# Engineering an antibody Fv against HypC

The target was the bacterial hydrogenase assembly protein HypC.

Target sequence: MCLAIPARILERKDDLAIVELEGVKRECSLQLLPEACAGDWVILHAGFAIERLDEESAMETLNLLSSVFEAETSKNES

Starting Fv, numbered sequentially along each chain: VH: EVQLVQSGAEVKKPGESLKISCKGSGYNFKYARIGWVRQMPGKGLEWMGIIDPYTSDIRYSPSFQGQVTISADKSITTAYLQWSSLKASDTAMYYCARISKKGYSLVFSLWGQGTLVTVSS VL: DIVMTQTPLSSPVTLGQPASISCRSSQSLLDSNGNEFLSWLQQRPGQPPRLLIYEASNRYSGVPDRFSGSGAGTDFTLKISRVEAEDVGVYYCMQTLNWPWTFGGGTKVEIK

In silico complex, binder last:
Amino acid sequence: MCLAIPARILERKDDLAIVELEGVKRECSLQLLPEACAGDWVILHAGFAIERLDEESAMETLNLLSSVFEAETSKNES
Amino acid sequence: EVQLVQSGAEVKKPGESLKISCKGSGYNFKYARIGWVRQMPGKGLEWMGIIDPYTSDIRYSPSFQGQVTISADKSITTAYLQWSSLKASDTAMYYCARISKKGYSLVFSLWGQGTLVTVSS
Amino acid sequence: DIVMTQTPLSSPVTLGQPASISCRSSQSLLDSNGNEFLSWLQQRPGQPPRLLIYEASNRYSGVPDRFSGSGAGTDFTLKISRVEAEDVGVYYCMQTLNWPWTFGGGTKVEIK
């Protein structure tokens, strides 16, 4: 299953964008969000940007992802 | 938990330097801006300036340009406000705030607890 | 700089009664997209500011529904439908249309 991951658009060329999360850059398609620009936050799914997010929503989503990782680590330490 | 924690209260003499801190935790620090707000004793609020920790872009309110230095170190998720030479008129409470977008607006959803700076001989 | 003027300076209120705070800006806070760049903050005694309202009328997450914002252009109002003891404090409007961002002078809400 592919997680819906927020990332920030660094640059755009035609329908392709370079996005960034936590220093990791990757390419995605903007065919489903032709209005998206550099500086926007987007949700990625299967190599496509599928939704624009405002910064507050992106931060909330990132916080949820971080808490799942921490819970898994705690269970494994006993 | 998501929070901004500021350094403790300071008692200083005029002419001394000072650097106070605002540490963000529980969120991705580099993706939100930090602003500094002054509140003089018994007075209202004043924006001093803002920093984007990702780009290191800084904007100062004209009243504070050249009076303070704002900086950030994203590797330790901390923003700073500093004076090279304090004046008695710098006695105030200083708040940091996280600044982000919700919809088209800026929101100031997260505030530090404040740092009281007292400057007296 | 955009000047923000709040009235009244002090608003003593009986518990359970409404309070209304006015904020006027020296120029319109409306942008070309119809958004109002006006926020309301609450500062309880001894505490940092807390966001209540953004875009003139939108309650921020976790803010009780007794708080409401209204107005447009240069005239804005914050209302508390039924004042509770925890609502004591100073309320500030703030514009974020033009840098530097500016605050109103504050309105103190207190219980009489």

All structures, and all gains, losses and neutral effects described here, were computed rather than measured.

## Variant 1

VH N28D + VH S109E added acidic side chains to CDR-H1 and CDR-H3 of the starting Fv, the first template, which had no reliable pose on HypC. The variant was predicted to bind more weakly. Its pose was also uncertain, so contacts could not explain the loss.

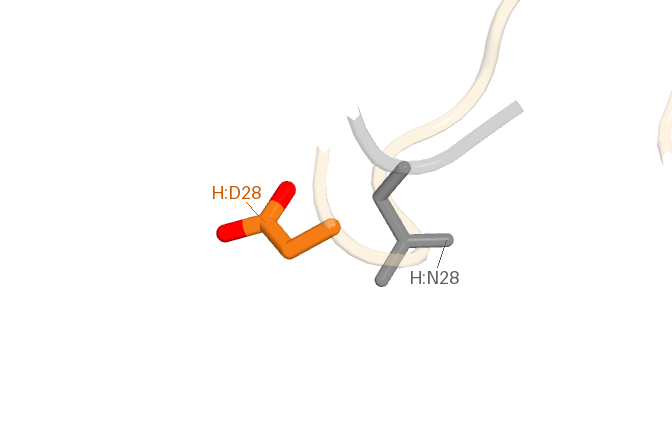
VH N28D, with the old Fv overlaid on the new pose, the old side chain gray and the new orange; no HypC residue (blue elsewhere) is near enough to appear. Each close-up shows one of several predicted models, with close polar atoms joined by dashes; the text counts only contacts that most of the models share.

## Variant 2

VH Y31R + VH G103K put basic side chains into the same loops, at positions with no established contacts. This pair was predicted to weaken binding. Added positive charge, like negative charge, left the pose unresolved.

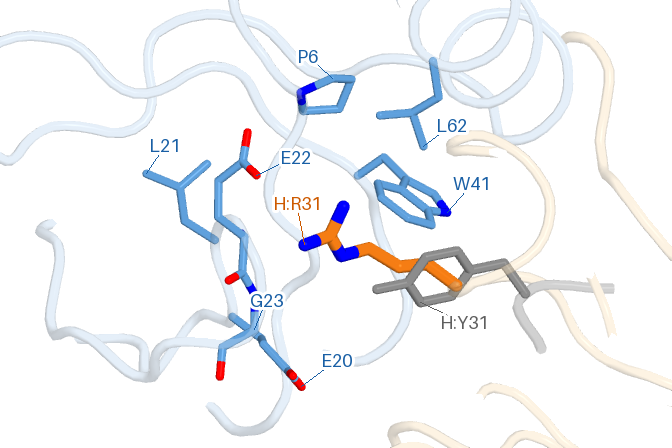
VH Y31R with HypC E20, E22, W41 and L62.

## Variant 3

VH N28F + VH S100V replaced two small polar residues, whose contacts were unknown, with hydrophobic ones. The variant was predicted to bind more tightly and became the template. A defined pose emerged, with VH F28 against HypC E22, L62 and S66, and VH V100 against HypC E56. The extra nonpolar surface probably helped seat the loops, although either mutation could have been responsible.

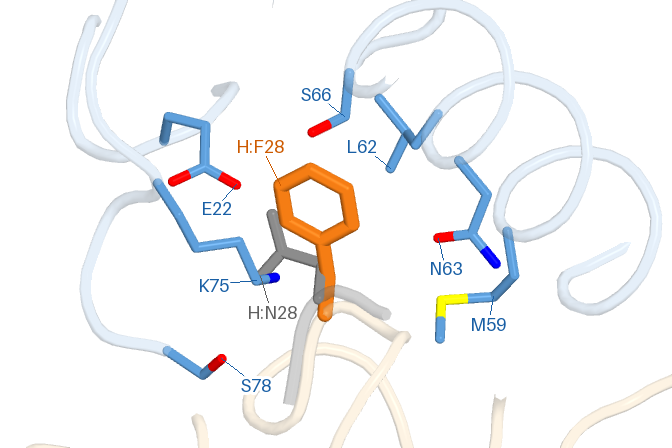
VH N28F with HypC E22, M59, L62 and S66.

## Variant 4

In VH Y54Q + VH G103H, the outgoing tyrosine had rested on HypC R8, L10 and E20 and hydrogen-bonded to E20, while the glycine backbone had bonded to HypC D54. The mutations were predicted to be tolerated, without clear gain, and the template stayed. VH Q54 hydrogen-bonded to HypC R8, perhaps offsetting the lost packing, and VH H103 kept the backbone bond.

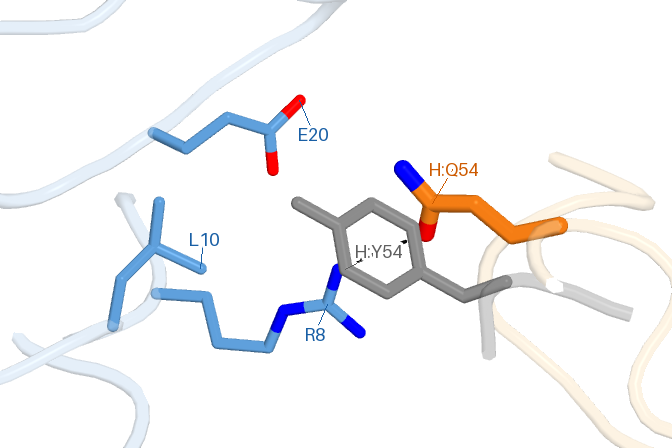
VH Y54Q with HypC R8, L10 and E20.

## Variant 5

VH F28P + VL Y60F removed the ring lying on HypC E22, L62 and S66, and the hydroxyl of a CDR-L2 tyrosine that hydrogen-bonded to HypC E56. Binding was predicted to weaken sharply. No dependable pose remained; the missing hydroxyl was a plausible cause, but its effect could not be separated from the proline's.

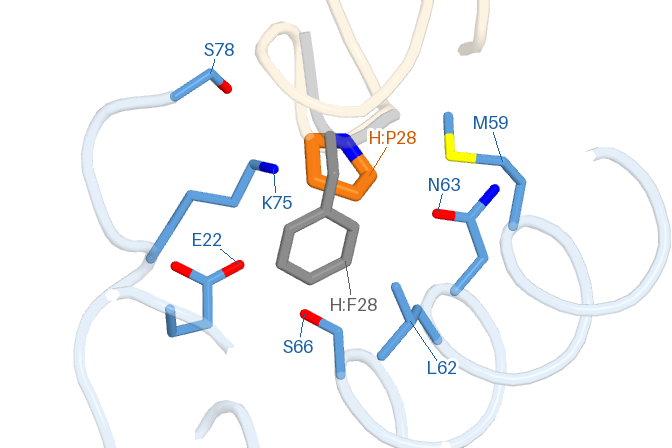
VH F28P, overlaid on the template pose, with HypC E22, M59, L62 and S66.

## Variant 6

VH Y27T + VH Y31H + VH K102Y changed three contact residues. VH Y27 had touched HypC M59, VH Y31 had nestled among HypC E20, L21, W41 and L62, and VH K102 had formed a salt bridge with HypC E56. The set was predicted to be highly damaging. The Fv could no longer be placed reliably, possibly because aromatic packing and a charge pair disappeared together.

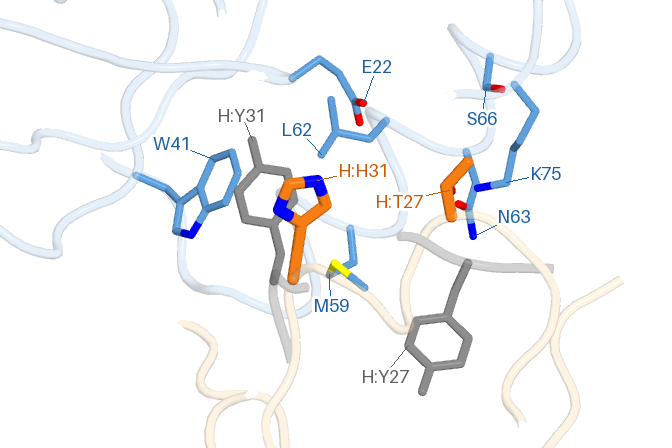
VH Y27T + VH Y31H, overlaid on the template pose, with HypC E22, W41, M59 and L62.

## Variant 7

VH F28E + VH K30A + VL Y60H replaced the phenylalanine beside HypC E22 and L62, a lysine paired with HypC E20, and the tyrosine bonded to HypC E56. The variant was predicted to bind far more weakly. Its pose was unresolved. Making CDR-H1 more negative beside two target glutamates may have contributed.

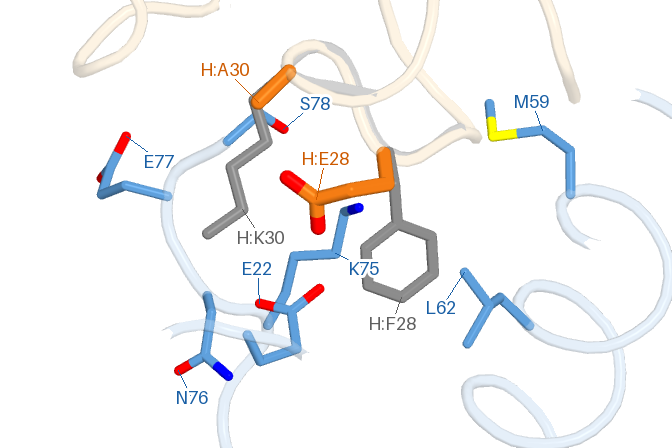
VH F28E + VH K30A, overlaid on the template pose, with HypC E22, M59 and L62.

## Variant 8

VH Y31S + VH Y54R + VH K102R exchanged both tyrosines that hydrogen-bonded to HypC E20, along with the lysine paired with HypC E56. Predicted binding fell steeply, and no trustworthy pose survived. Serine probably could not fill the space beside HypC W41 and L62, and VH R54 may have been repelled by HypC R8.

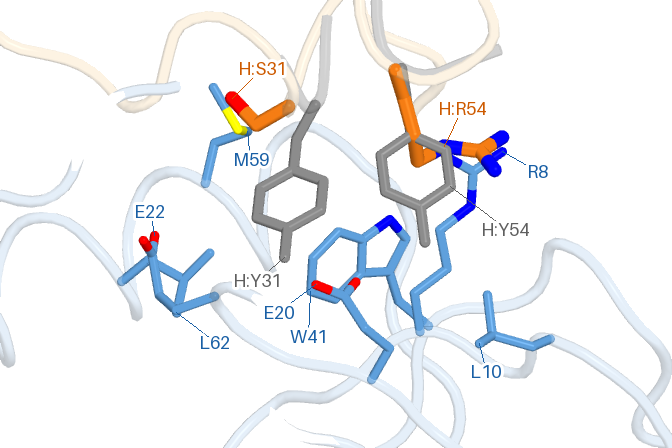
VH Y31S + VH Y54R, overlaid on the template pose, with HypC R8, E20, W41 and L62.

## Variant 9

VH K30L + VH Y31N altered neighbors that had held HypC E20 through a salt bridge and a hydrogen bond, respectively. The pair was predicted to weaken binding greatly. The pose again became uncertain, consistent with a need for the large ring of VH Y31, which combined packing with hydrogen bonding.

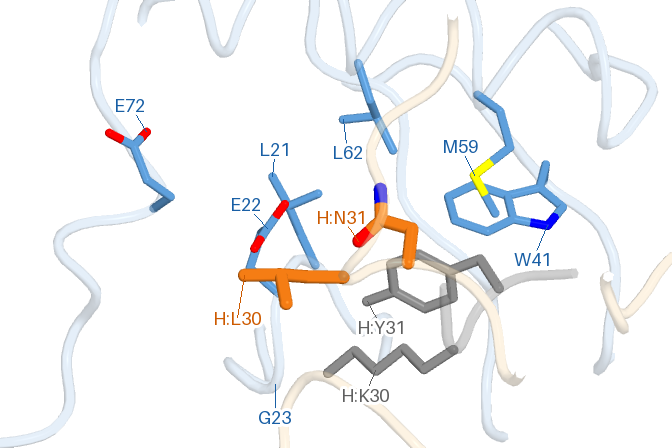
VH K30L + VH Y31N with HypC L21, E22, W41 and L62.

## Variant 10

VH F28P + VH A32G + VH Y54L was made on variant 3, still the template. The phenylalanine had contacted HypC E22, L62 and S66, the alanine had grazed M59, and the tyrosine had covered R8, L10 and E20. The variant was predicted to bind much more tightly and became the template.

VH P28 now lay against HypC M59, VH G32 still brushed it, and VH L54 rested on HypC R8 and E20. Salt bridges appeared from VH D52 to HypC R8 and from VH R98 to HypC E56. Some contacts were lost, including that of VH Y27 with HypC M59, and VH R33 approached the like-charged HypC R8. The smaller side chains may together have let the loops settle into a better overall fit.

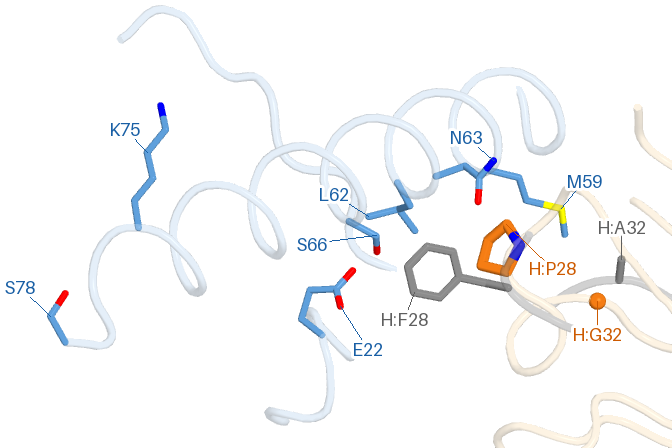
VH F28P + VH A32G with HypC E22, M59, L62 and S66.

## Variant 11

VH T55I + VH S109N + VL N35Y replaced a threonine skimming HypC R8 and L10, a serine hydrogen-bonded to HypC E56, and an asparagine with no persistent contact. The combination was predicted to be severely damaging. Local changes were modest: VH I55 grazed HypC L10, VH N109 kept the bond, and VL Y35 found no partner. The likelier cause lay elsewhere, as VH R98 lost HypC E56 and M59, and VH G103 lost its backbone bond to HypC R52.

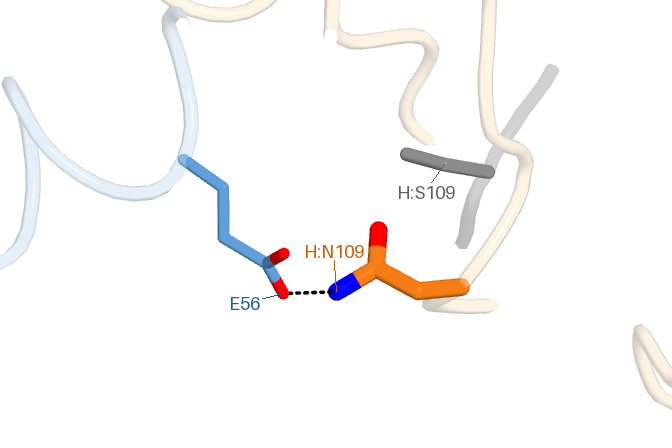
VH S109N with HypC E56.

## Variant 12

VH P53V + VH T55I + VH I99V changed peripheral residues. The proline had made no lasting contact, the threonine had skimmed HypC R8 and L10, and the isoleucine had brushed HypC E55. The mutations were predicted to strengthen binding and entered the template.

The new residues remained marginal, and several contacts vanished, including the salt bridge from VH K30 to HypC E20, so contacts did not explain the gain. VH T55I had now appeared in both a loss and a gain, a warning against judging one mutation by its group.

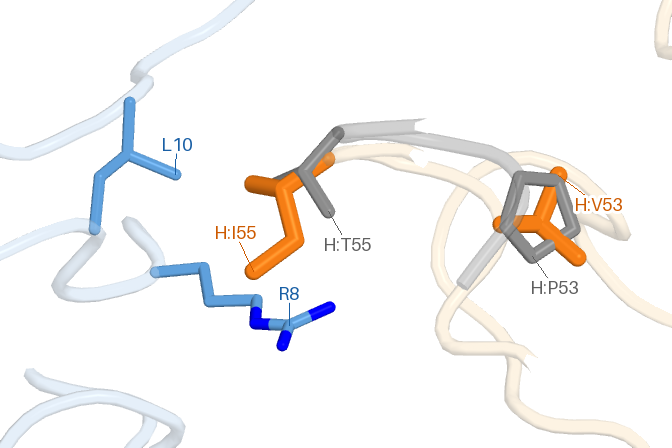
VH P53V + VH T55I with HypC R8 and L10.

## Variant 13

VH P28F + VH V99K + VH V100N replaced the proline on HypC M59, a valine grazing HypC E55, and a valine lying across HypC E55 and E56. The variant was predicted to bind much more weakly and had no clear pose. Phenylalanine had been accommodated earlier, so suspicion fell on the polar CDR-H3 residues, although the ring might no longer have fitted this template.

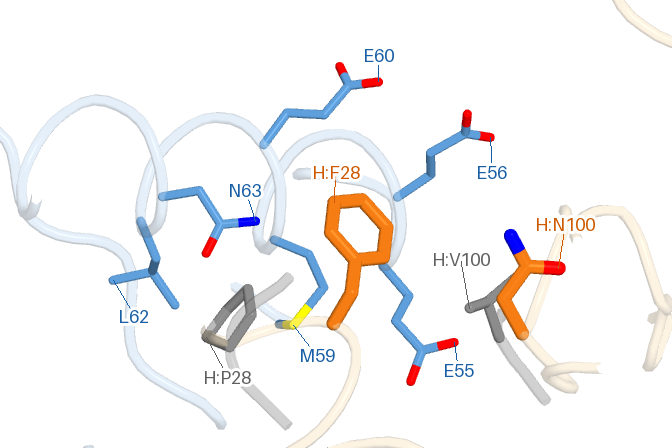
VH P28F + VH V100N with HypC E55, E56, M59 and L62.

## Variant 14

VH L54A + VH I55T + VL E36D shortened a leucine packed against HypC R8 and L10, an isoleucine just reaching L10, and a glutamate without a regular target partner. The trio was predicted to weaken binding. VH A54 only grazed HypC R8, the other two made no stable contact, and VH V100 lost its packing with HypC E55. Alanine was probably too short to cover the strand surface.

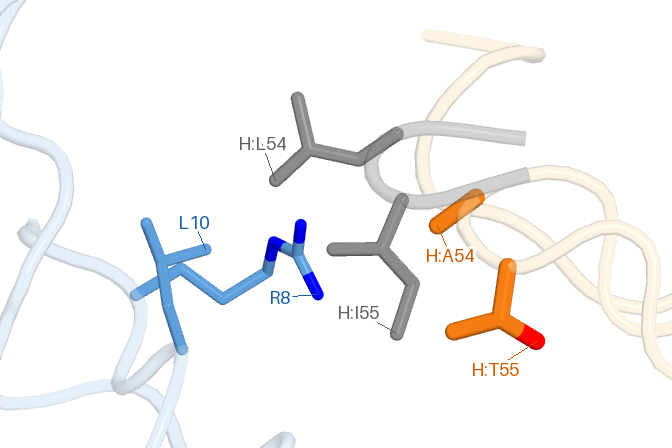
VH L54A + VH I55T with HypC R8 and L10.

## Variant 15

In VH R33Y + VH V100K + VH G103E, the outgoing arginine, though close to HypC R8, had paired with HypC E55 and bonded to the G39 backbone. The valine had lain on HypC E55 and E56, and the glycine backbone had bonded to HypC R52. The set was predicted to be very damaging, leaving no reliable pose. The new charges apparently could not make up for these specific contacts, despite opposite charges nearby.

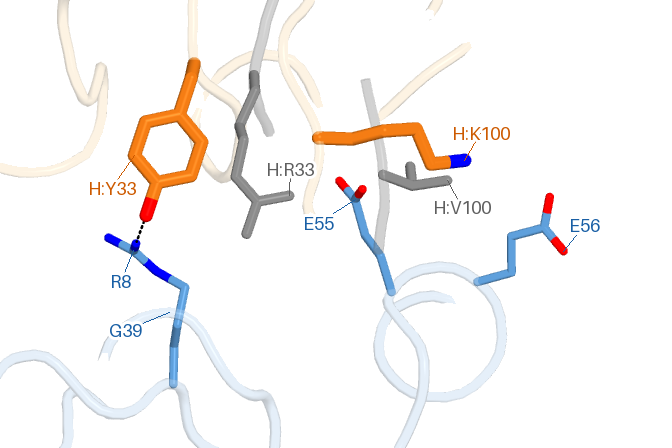
VH R33Y + VH V100K with HypC R8, G39, E55 and E56.

## Variant 16

VH D52E + VH L54Q + VH S109G changed the aspartate paired with HypC R8, the leucine on HypC R8 and L10, and a serine lightly touching HypC E56. Binding was predicted to be weaker. VH E52 kept the salt bridge, VH Q54 hydrogen-bonded to HypC R8 and E20, and VH G109 had no lasting contact. VH P28 gained HypC L62, but VH V100 lost its packing with HypC E55. Lost packing may have outweighed the new bonds, although glutamine had been tolerated in place of tyrosine in variant 4.

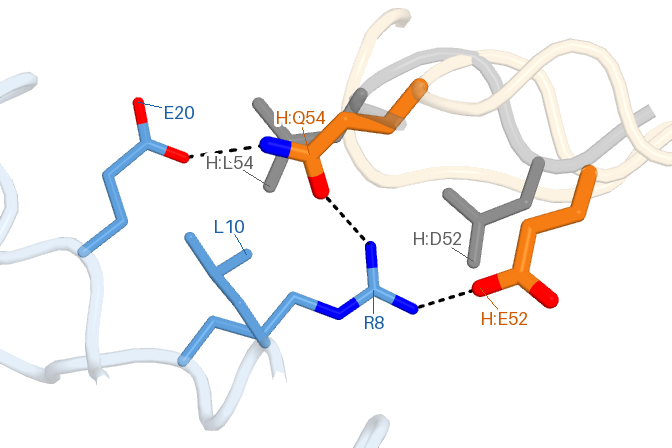
VH D52E + VH L54Q with HypC R8, L10 and E20.

## The final design

Variant 12 was the best overall and was predicted to bind far more tightly than the starting Fv, with a moderately confident interface. It carried VH N28P + A32G + P53V + Y54L + T55I + I99V + S100V, with VL unchanged.

Final Fv: VH: EVQLVQSGAEVKKPGESLKISCKGSGYPFKYGRIGWVRQMPGKGLEWMGIIDVLISDIRYSPSFQGQVTISADKSITTAYLQWSSLKASDTAMYYCARVVKKGYSLVFSLWGQGTLVTVSS VL: DIVMTQTPLSSPVTLGQPASISCRSSQSLLDSNGNEFLSWLQQRPGQPPRLLIYEASNRYSGVPDRFSGSGAGTDFTLKISRVEAEDVGVYYCMQTLNWPWTFGGGTKVEIK

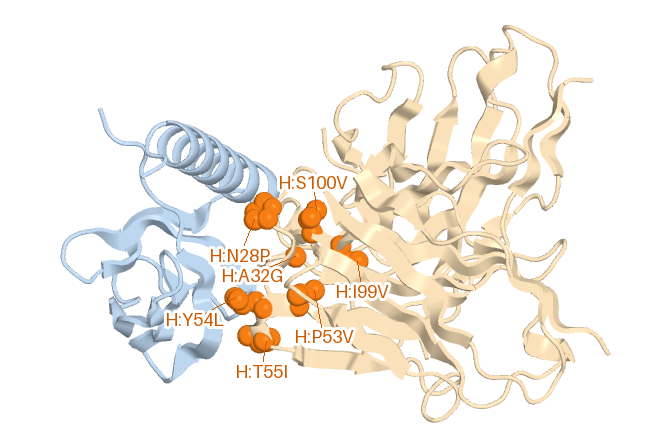
The final complex, with HypC pale blue, the Fv pale orange, and side chains differing from the start as orange spheres.

## What HypC wants from a binder

No mutation was tested alone, so these preferences are inferences. On the target's strands, the predictions favored tyrosine at VH 31, bonding to HypC E20 and packing against W41 and the helical L62. They also favored leucine at VH 54 over HypC R8 and L10, with acidic VH D52 pairing with that arginine.

Along the helix, they favored compact nonpolar residues: VH P28, introduced with G32 and L54, on HypC M59, and VH V100 on HypC E55 and E56. Basic VH R33, K101 and K102 met HypC D40, D54, E55 and E56. VL Y60 hydrogen-bonded to HypC E56, and VH G103 and Y104 held HypC R52.

The predictions disfavored every combination that replaced VH Y31, VH K102 or VL Y60, exchanged VH V100 for a polar residue, or cut VH L54 to alanine. Overall, they favored close nonpolar fit and preserved charge pairs over simply adding charge.